The target was a carrier domain-containing protein from Flavobacteriales.

Target sequence: MINKVDFLNIVKDQFEDSSSIQLELSDNFKELDSFDSLTGMCIMVAMKDEFDREVTEEEFRKISTVDELYDLVIK

Starting binder: SLIVKMYLDPKDEDAAIKAGLIDEDGNVVKAFEAKVDDPKWEKLARRLERIARDFAFKFSEEQIEDLVEALEKRGFKVRVEKKENGFRTLYAER

The two are predicted to dock like this:
């Protein structure tokens, strides 16, 4: 089971400005200035590619933090 | 420059098979085409390809609208062609 720090880094990698964003597990990643629907689609693709978890649009709409996404995808 | 073509939503499976986009077992054969002339677009092109293959023919209306908006914000000229059978293809260029 992947630890939360490595999971967080995968999510950060989906942002175009991944080297400069400040994102923590409890932050609402959808409120970052660089977040948009393209970033959201990239995150859903990464969850499928890395963890074989097909996160639906409905499921993705309901979560706000990396912690919540971790619980959805890993647990 | 970056030029992309994404196959968004065939009206039916038979049309997608006849167009060579999926095989008769439903496996995606072609969902994305790109020409990358400037290396700075390689990362975006790879991301778009992964989106196209993973969402292959299952894009919602909201996802298509959001994708167009996100690409236009990045300076792309974007158009979506609609065919009589509801099949849509996205073209984007910068």
């Amino acid at each position: 089971m992947i630890n939360k720090v490595d999971f967080l880094n995968i999510v950060k990698d989906q942002f175009e400005d991944s080297s400069s964003i400040q994102l923590e597990l409890s932050d609402n990643f959808k409120e970052l200035d660089s977040f948009d629907s393209l970033t959201g689609m990239c995150i859903m693709v990464a969850m499928k590619d890395e963890f074989d978890r097909e996160v639906t649009e409905e499921e993705f709409r309901k979560i706000s933090t990396v912690d919540e996404l971790y619980d959805l995808v890993i647990k | 420059s970056l030029i992309v073509k994404m196959y968004l939503d065939p009206k039916d499976e038979d049309a997608a098979i006849k167009a060579g986009l999926i095989d008769e077992d439903g496996n995606v054969v072609k969902a994305f085409e790109a020409k990358v002339d400037d290396p700075k677009w390689e990362k975006l092109a790879r991301r778009l390809e992964r989106i196209a293959r993973d969402f292959a023919f299952k894009f919602s209306e909201e996802q298509i609208e959001d994708l167009v908006e996100a690409l236009e914000k990045r300076g792309f000229k974007v158009r979506v062609e609609k065919k009589e059978n509801g099949f849509r293809t996205l073209y984007a260029e910068r």

All structures and binding outcomes described here were computed, with no experimental measurement behind them.

The first step made L48Y+R50Y+D54R in the binder's second helix. Leu48 had grazed the target's Leu38. Arg50 and Asp54 had both rested on the target's Val45, the arginine forming a salt bridge with its Asp49 and the aspartate lying near that same negative charge. In simulations of the complex, the variant was predicted to bind less favorably than the starting design, which remained the running best. Tyr48 packed against Leu38, but Tyr50 offered Asp49 a hydrogen bond in place of the salt bridge. Arg54 paired with the target's Glu54 while approaching its positive Lys48, so one repulsion had probably been traded for another.

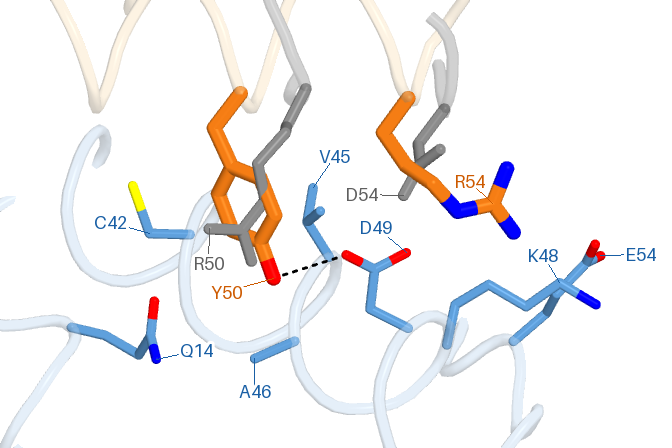
R50Y and D54R near the target's Val45, Lys48, Asp49 and Glu54, with old side chains gray, new ones orange and target residues blue. Each close-up shows one of several predicted models, with close polar atoms joined by dashes; some don't hold up in repeat predictions, and the text doesn't count them.

The second step, D9N+W41D+T89V, altered the binder's first strand, second helix and fourth strand, at positions with no steady target contact. These changes were predicted to boost affinity, and the variant became the running best. The new residues did not engage the target either, although the binder's Asp54 now packed against the target's Lys48 and the binder's Lys58 came near that like charge. The contacts did not explain the gain.

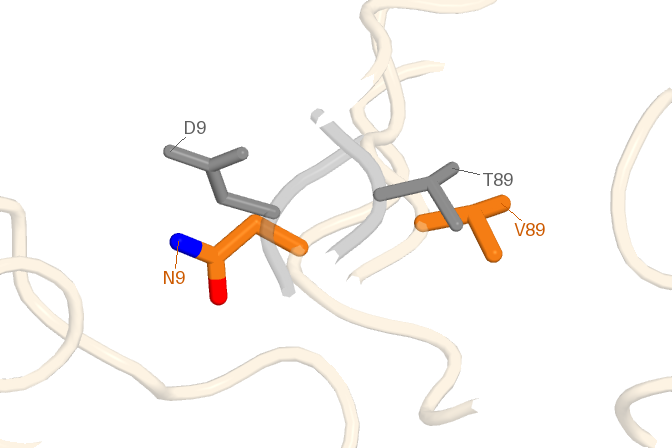
D9N and T89V, with no target residue close enough to be drawn.

The third step was I51V+D54Y+Q63M+V89A. In the binder's second helix, Ile51 had touched the target's Met41, and Asp54 its Val45 and Lys48. Gln63, in the third helix, had lain against the target's Met41 and Glu57, while Val89 had no steady partner. Introducing these changes left predicted affinity about the same, and they were not kept. Val51 reached Met41 and Cys42, and Tyr54 and Met63 retained their predecessors' packing partners. Removing the charge near Asp49 brought no net computed benefit in this combination.

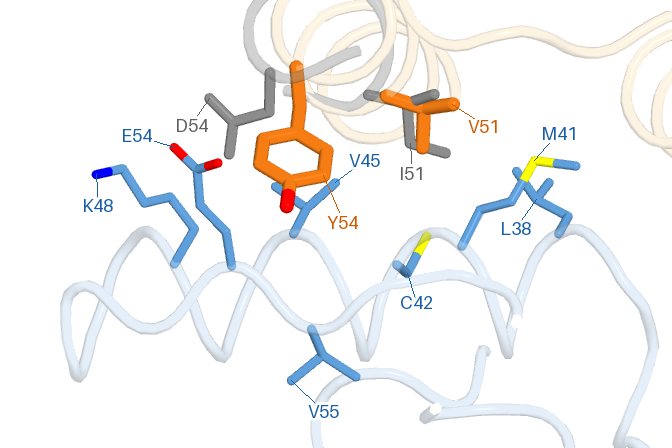
D54Y and I51V beside the target's Met41, Cys42, Val45 and Lys48.

The fourth step combined P10A+D14E+D54Y+F87L. Only the binder's Asp54 had been in steady contact, lying on the target's Val45 and Lys48 near the negative Asp49. The other positions were in a loop, the first helix and the fourth strand. The computed effect on binding was favorable, and all four changes entered the running best. Tyr54 now covered the target's Met44, Val45 and Lys48 and hydrogen-bonded to the backbone of its Val55, while the binder's Ile51 gained the target's Leu38. A ring tipped with a hydroxyl plausibly suited this nonpolar patch and its polar edge. Yet D54Y had also been part of the neutral third step, so it could not take sole credit.

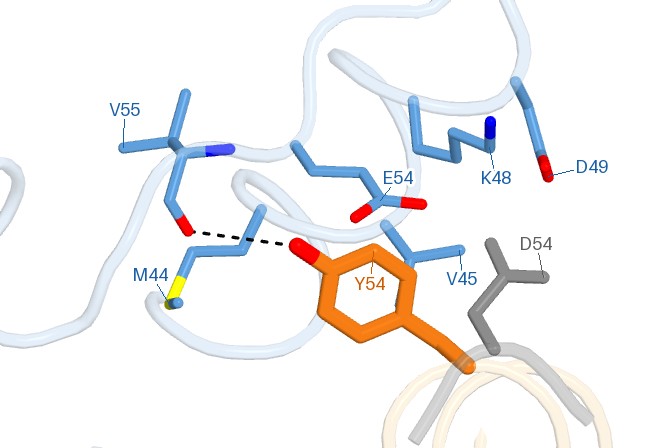
D54Y among the target's Met44, Val45, Lys48, Asp49 and Val55.

The fifth step made L44E+F55Y+F59L+D66Y. In the binder's second helix, Leu44 had brushed the target's Glu16 and Leu38, and Phe55 had packed on its Met41 and Met44. Phe59, in a loop, had no steady partner, and Asp66, in the third helix, touched the target's Ser37. The variant was predicted to bind far less favorably than the running best and was discarded. Tyr66 stayed on Ser37 and Leu59 skimmed Met41, but Tyr55 lost Met44 and Glu44 placed a negative charge beside Glu16. Repulsion and poorer methionine packing were both likely contributors.

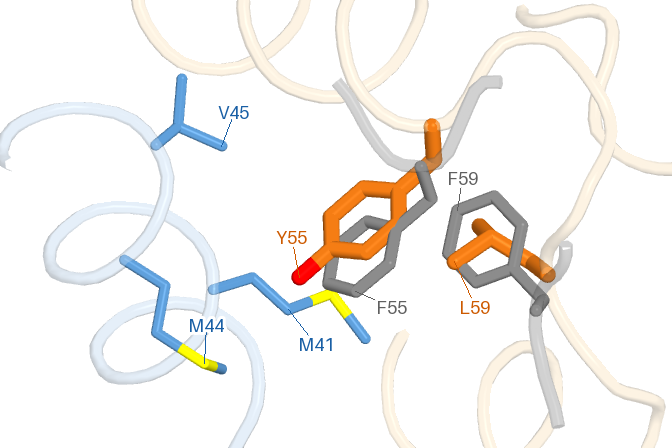
F55Y and F59L near the target's Met41, Met44 and Val45.

The sixth step, L48Q+F55N+D66F, replaced binder residues that had grazed the target's Leu38, covered its Met41 and Met44, and touched its Ser37, respectively. The changes severely compromised predicted affinity and were dropped. Phe66 still met Ser37, but neither Gln48 nor Asn55 held a steady contact. A small polar amide was probably a poor substitute for a phenyl ring against methionines.

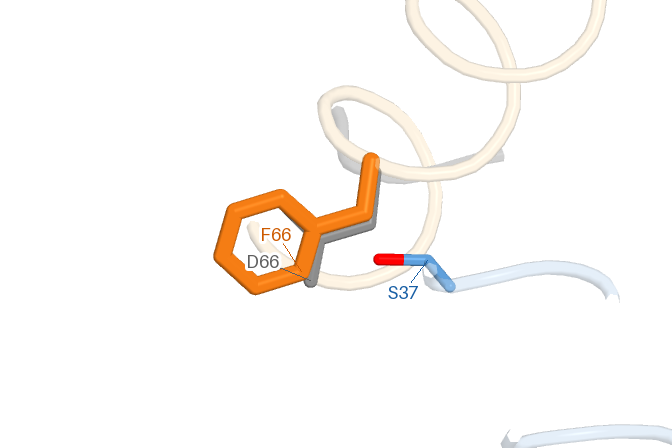
D66F next to the target's Ser37.

The seventh step was L44I+R50N+I51Y+R74H. The binder's Leu44 had lightly touched the target's Glu16 and Leu38, Arg50 had bridged to its Asp49, and Ile51 had packed on its Leu38 and Met41. Arg74, in the third helix, had formed salt bridges with the target's Glu16 and Asp36 while resting on Leu38. Introducing the set greatly decreased computed affinity, so the running best stood. Ile44 packed on Leu38, and His74 hydrogen-bonded to Asp36, but Asn50 scarcely reached Val45 and the salt bridges of both arginines were gone. Tyr51 lay on Met41 and Val45, where its bulk may have displaced the binder's Phe55, which lost both methionines.

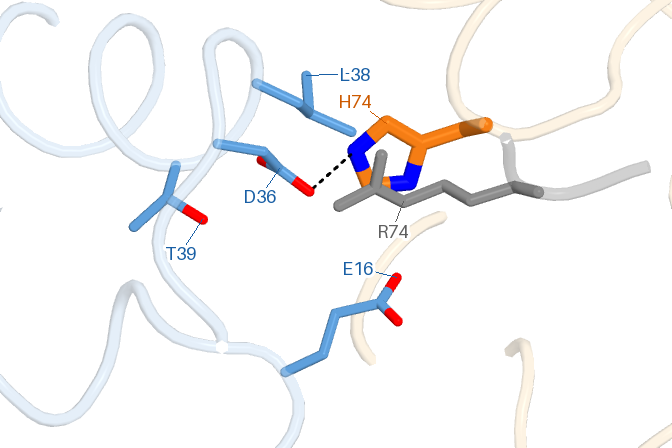
R74H beside the target's Glu16, Asp36 and Leu38.

The eighth step combined R47V+Y54Q+L67E+K73F. Arg47, in the binder's second helix, had hydrogen-bonded to the backbone of the target's Asp13 and Gln14 and packed on Gln14 and Cys42. Tyr54 had covered the patch around the target's Val45. In the third helix, Leu67 had touched the target's Met41, and Lys73 had paired with its Asp36. The predicted effect was strongly unfavorable, and nothing was carried forward. Val47 found nonpolar partners in Met41, Cys42 and Val45, but its side chain could not donate hydrogen bonds. Glu67 bonded to Ser37, while Gln54 and Phe73 made only glancing contacts. The new interactions apparently fell well short of replacing the old.

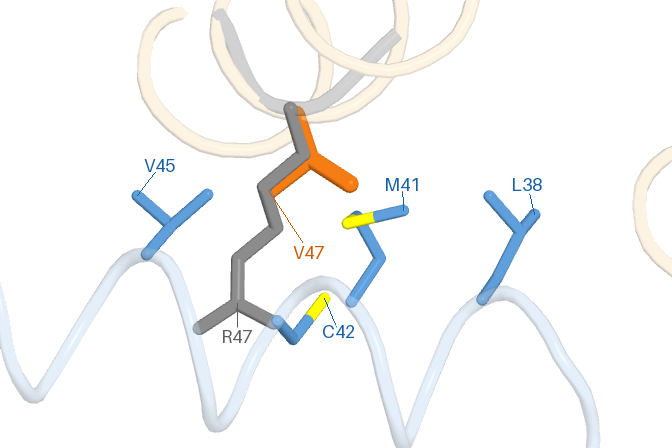
R47V near the target's Leu38, Met41, Cys42 and Val45, with the old binder laid onto the new pose.

The ninth step made L48F+R50T+I51A+Q63P. The binder's Leu48 and Ile51 had shared the target's Leu38, and Arg50 had paired with its Asp49. Gln63 had joined Ile51 on the target's Met41 and hydrogen-bonded to its Glu57. This variant was computed to bind much less favorably than the running best and was set aside. The binder shifted on the target, with Phe48 on Leu38 and Thr50 on Cys42 and Val45. Ala51 hardly reached its partners, and Pro63 held none. Lost packing probably mattered, and proline may also have distorted the third helix.

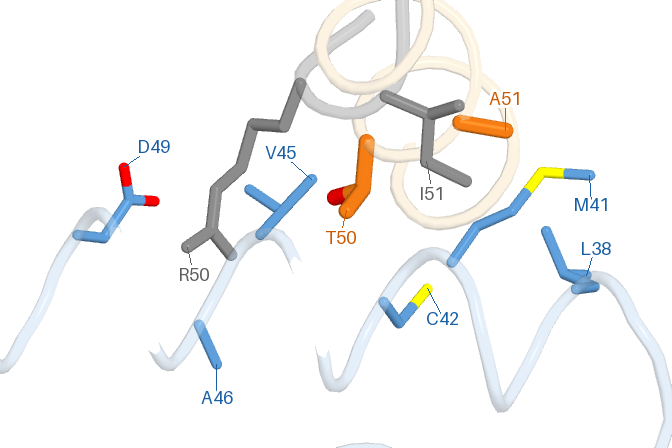
R50T and I51A facing the target's Leu38, Met41, Cys42, Val45 and Asp49.

The tenth step was I51V+F57G+Q63M+N85E. The binder's Ile51 had contacted the target's Leu38 and Met41, and Gln63 its Met41 and Glu57, whereas the loop residues Phe57 and Asn85 had no steady partners. The changes were predicted to leave affinity largely intact, and the running best was retained. Val51 packed on Met41 and Cys42, the binder's Leu48 took up Leu38, and Met63 kept both partners without the hydrogen bond. As in the third step, valine and methionine seemed tolerable here, probably because they still covered Met41.

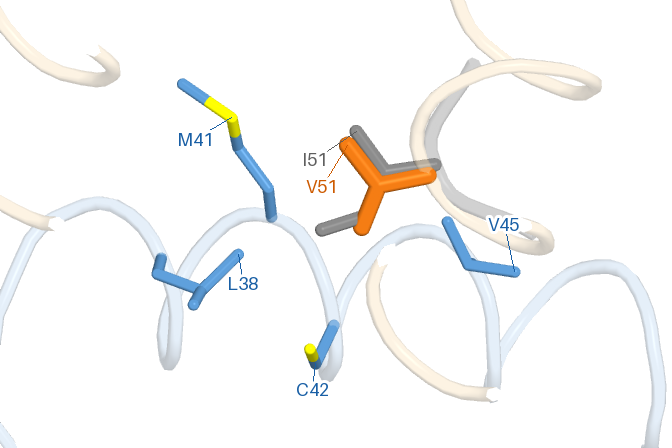
I51V against the target's Leu38, Met41 and Cys42.

The eleventh step combined R47M+L48I+R50H+F59R. The binder's Arg47 had bonded to the target's backbone at Asp13 and Gln14, and Arg50 to its Asp49. Leu48 had skimmed the target's Leu38, and Phe59 had no steady contact. Introducing these changes sharply lowered modelled affinity, and they were rejected. Met47 packed on the target's Glu16 and Cys42 without hydrogen bonding, and His50 only brushed Val45. Ile48 and Arg59 added nothing new. The loss of both arginines' polar interactions was the likeliest cause.

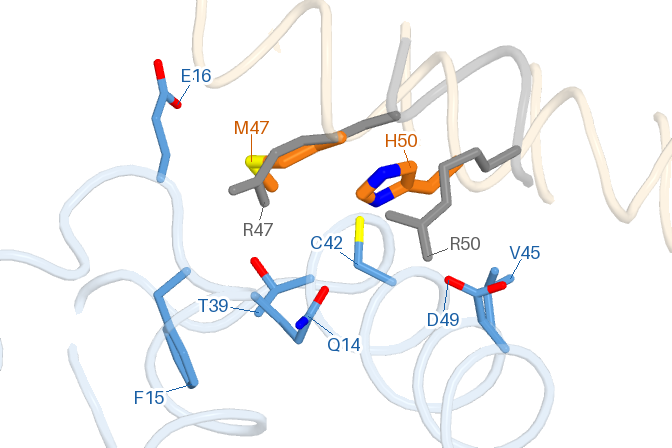
R47M and R50H near the target's Gln14, Glu16, Cys42, Val45 and Asp49.

The twelfth step, L44A+R47I+L67K, altered the binder's light contact with the target's Glu16 and Leu38, its backbone bonds to Asp13 and Gln14, and its packing on Met41, respectively. The computed effect was highly unfavorable, leaving the running best in place. Ala44 and Ile47 both touched Glu16, and Lys67 lay along Leu38 and Met41 and bonded to the target's Ser37. The binder's Lys43 picked up backbone hydrogen bonds, but these apparently could not offset the loss of Arg47 and of packing by the binder's Phe55, Gln63 and Asp66.

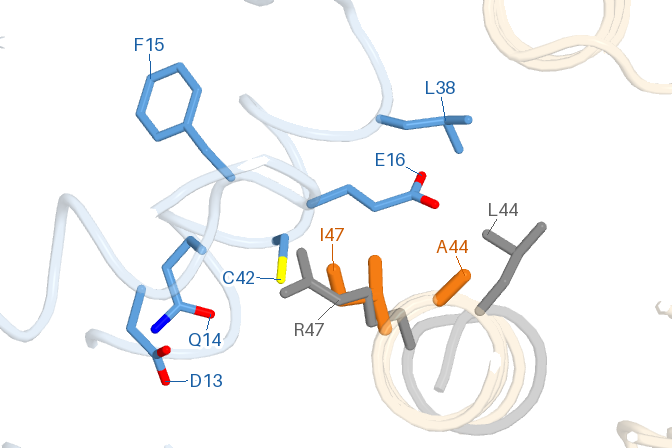
R47I and L44A near the target's Asp13, Gln14, Glu16, Leu38 and Cys42.

The thirteenth step made R47E+F55L+F59I+R74E. The binder's Arg47 had held the target's backbone, Phe55 its Met41 and Met44, and Arg74 its Glu16 and Asp36, while Phe59 had no steady partner. The variant was expected from simulations to bind far less favorably than the running best and was abandoned. Glu47, Leu55 and Ile59 made no lasting contact, and Glu74 faced the like charge of Glu16. Reversing charges beside this acidic region was probably costly, and leucine failed to reproduce the ring's packing.

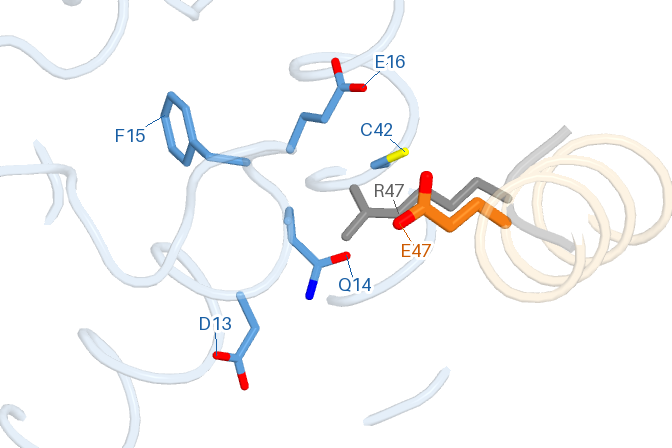
R47E near the target's Asp13, Gln14, Glu16 and Cys42.

The fourteenth step was R47K+Y54N+D66E+R74I. The binder's Arg47 and Tyr54 had both hydrogen-bonded to the target's backbone, Asp66 had touched its Ser37, and Arg74 had bridged its Glu16 and Asp36. The changes were predicted to weaken binding greatly and were not adopted. Lys47 packed on the target's Cys42 without the backbone bonds, suggesting that positive charge alone could not replace arginine's broad guanidinium group. Asn54 kept only Val45, Glu66 approached the target's negative Glu57, and Ile74 just grazed Leu38.

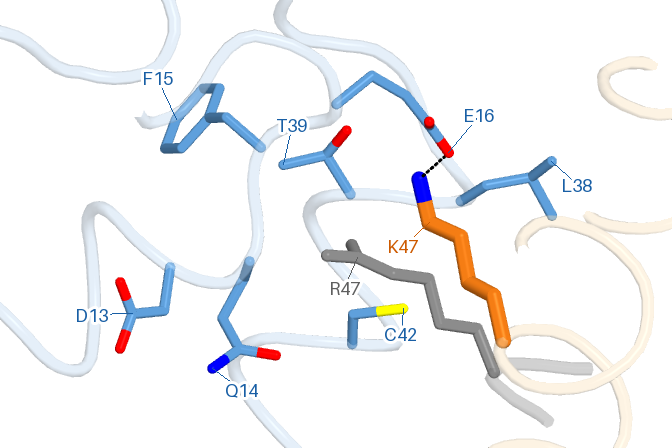
R47K near the target's Asp13, Gln14, Glu16 and Cys42.

The fifteenth step combined R50K+Y54W+F55V in the binder's second helix. Arg50 had paired with the target's Asp49, Tyr54 had spanned its Met44, Val45 and Lys48, and Phe55 had covered its Met41 and Met44. Introducing the set decreased predicted affinity, and the running best was unchanged. Lys50 only brushed Val45 and Asp49, Trp54 retained just Val45, and Val55 of the binder lost steady contact. Preserving each residue's general chemical class did not seem sufficient without the matching shape.

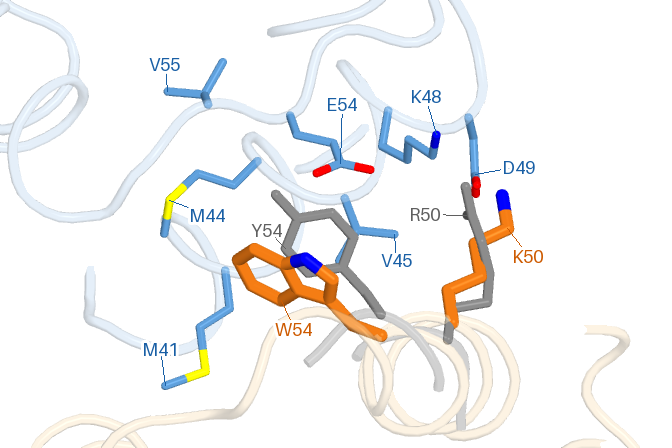
Y54W and R50K beside the target's Met44, Val45, Lys48 and Asp49.

The sixteenth step made L44W+Y54L+F59I. The binder's Leu44 had skimmed the target's Glu16 and Leu38, Tyr54 had packed around its Val45 and bonded to its Val55 backbone, and Phe59 had no steady contact. The modelled effect was strongly unfavorable, and the variant was dropped. Trp44 packed on Glu16 and Leu38, Ile59 grazed Met41, and Leu54 kept the tyrosine's packing partners without its hydrogen bond. That missing bond, and the departure of the binder's Ile51 from Leu38, may have contributed, but the contacts did not fully explain so large a loss.

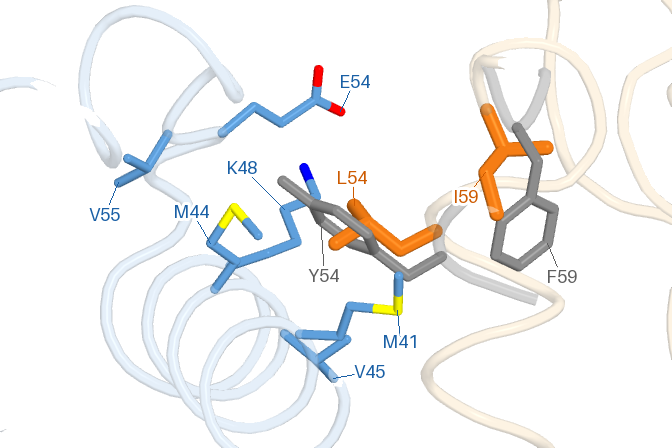
Y54L and F59I near the target's Met41, Met44, Val45, Lys48 and Val55.

The seventeenth step was R50A+Y54K+F55D+D66Q. The binder's Arg50 had bridged to the target's Asp49, Tyr54 and Phe55 had together covered its Met41, Met44, Val45 and Lys48, and Asp66 had touched its Ser37. The variant was predicted to bind much less favorably than the running best and was not kept. Gln66 stayed on Ser37, but Ala50 and Lys54 touched only Val45, and Asp55 had no steady partner. Charged side chains were probably poor replacements for rings on this largely nonpolar surface.

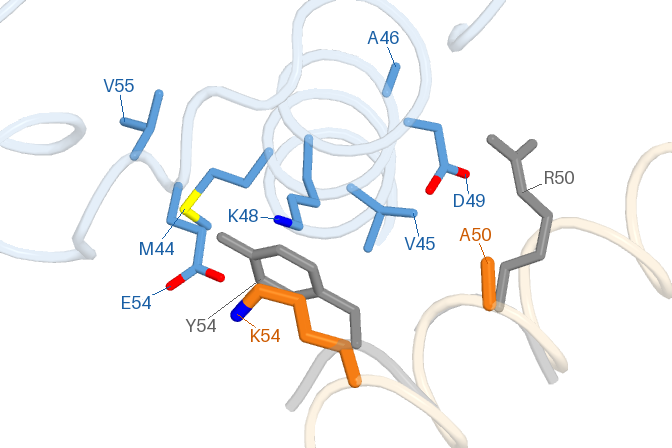
Y54K and R50A near the target's Met44, Val45, Lys48 and Asp49.

The best design overall came from the fourth step and carried D9N+P10A+D14E+W41D+D54Y+F87L+T89V. It was predicted to bind far better than the starting design, with a confidently modelled interface.

Final binder: SLIVKMYLNAKDEEAAIKAGLIDEDGNVVKAFEAKVDDPKDEKLARRLERIARYFAFKFSEEQIEDLVEALEKRGFKVRVEKKENGLRVLYAER

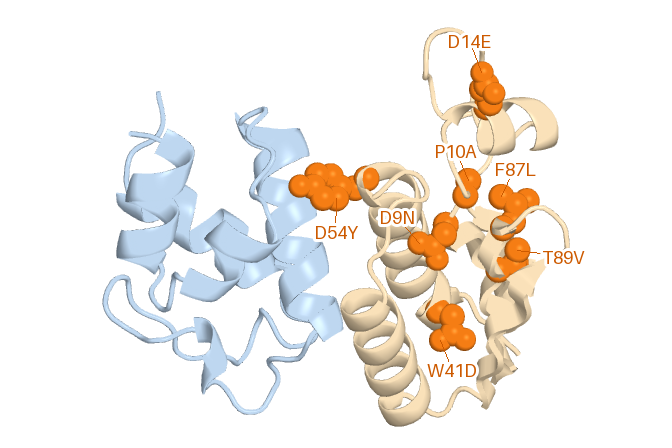
The whole final complex, with the target pale blue, the binder pale orange and the side chains that differ from the start as orange spheres.

The predictions favored a binder whose second and third helices covered the target's nonpolar Leu38, Met41, Met44 and Val45. On the binder, this meant phenylalanine at 55, isoleucine or valine at 51, glutamine or methionine at 63, and leucine at 67. Tyrosine at 54 extended the packing and could reach the target's Val55 backbone. Around this core, the favored design used Arg47 to bond to the target's backbone at Asp13 and Gln14, Arg50 to pair with its Asp49, and Lys73 and Arg74 to meet its Asp36, with Arg74 also reaching Glu16. The binder's Asp66 rested on the target's Ser37.

Because changes always came in groups, these preferences remained inferences. The predictions argued against acidic residues near the target's Glu16, against small or polar replacements for the binder's Phe55 and Tyr54, and against giving up its Arg47, Arg50 or Arg74 for added nonpolar contact. Even lysine at 47 or 50 failed to preserve arginine's modelled interactions.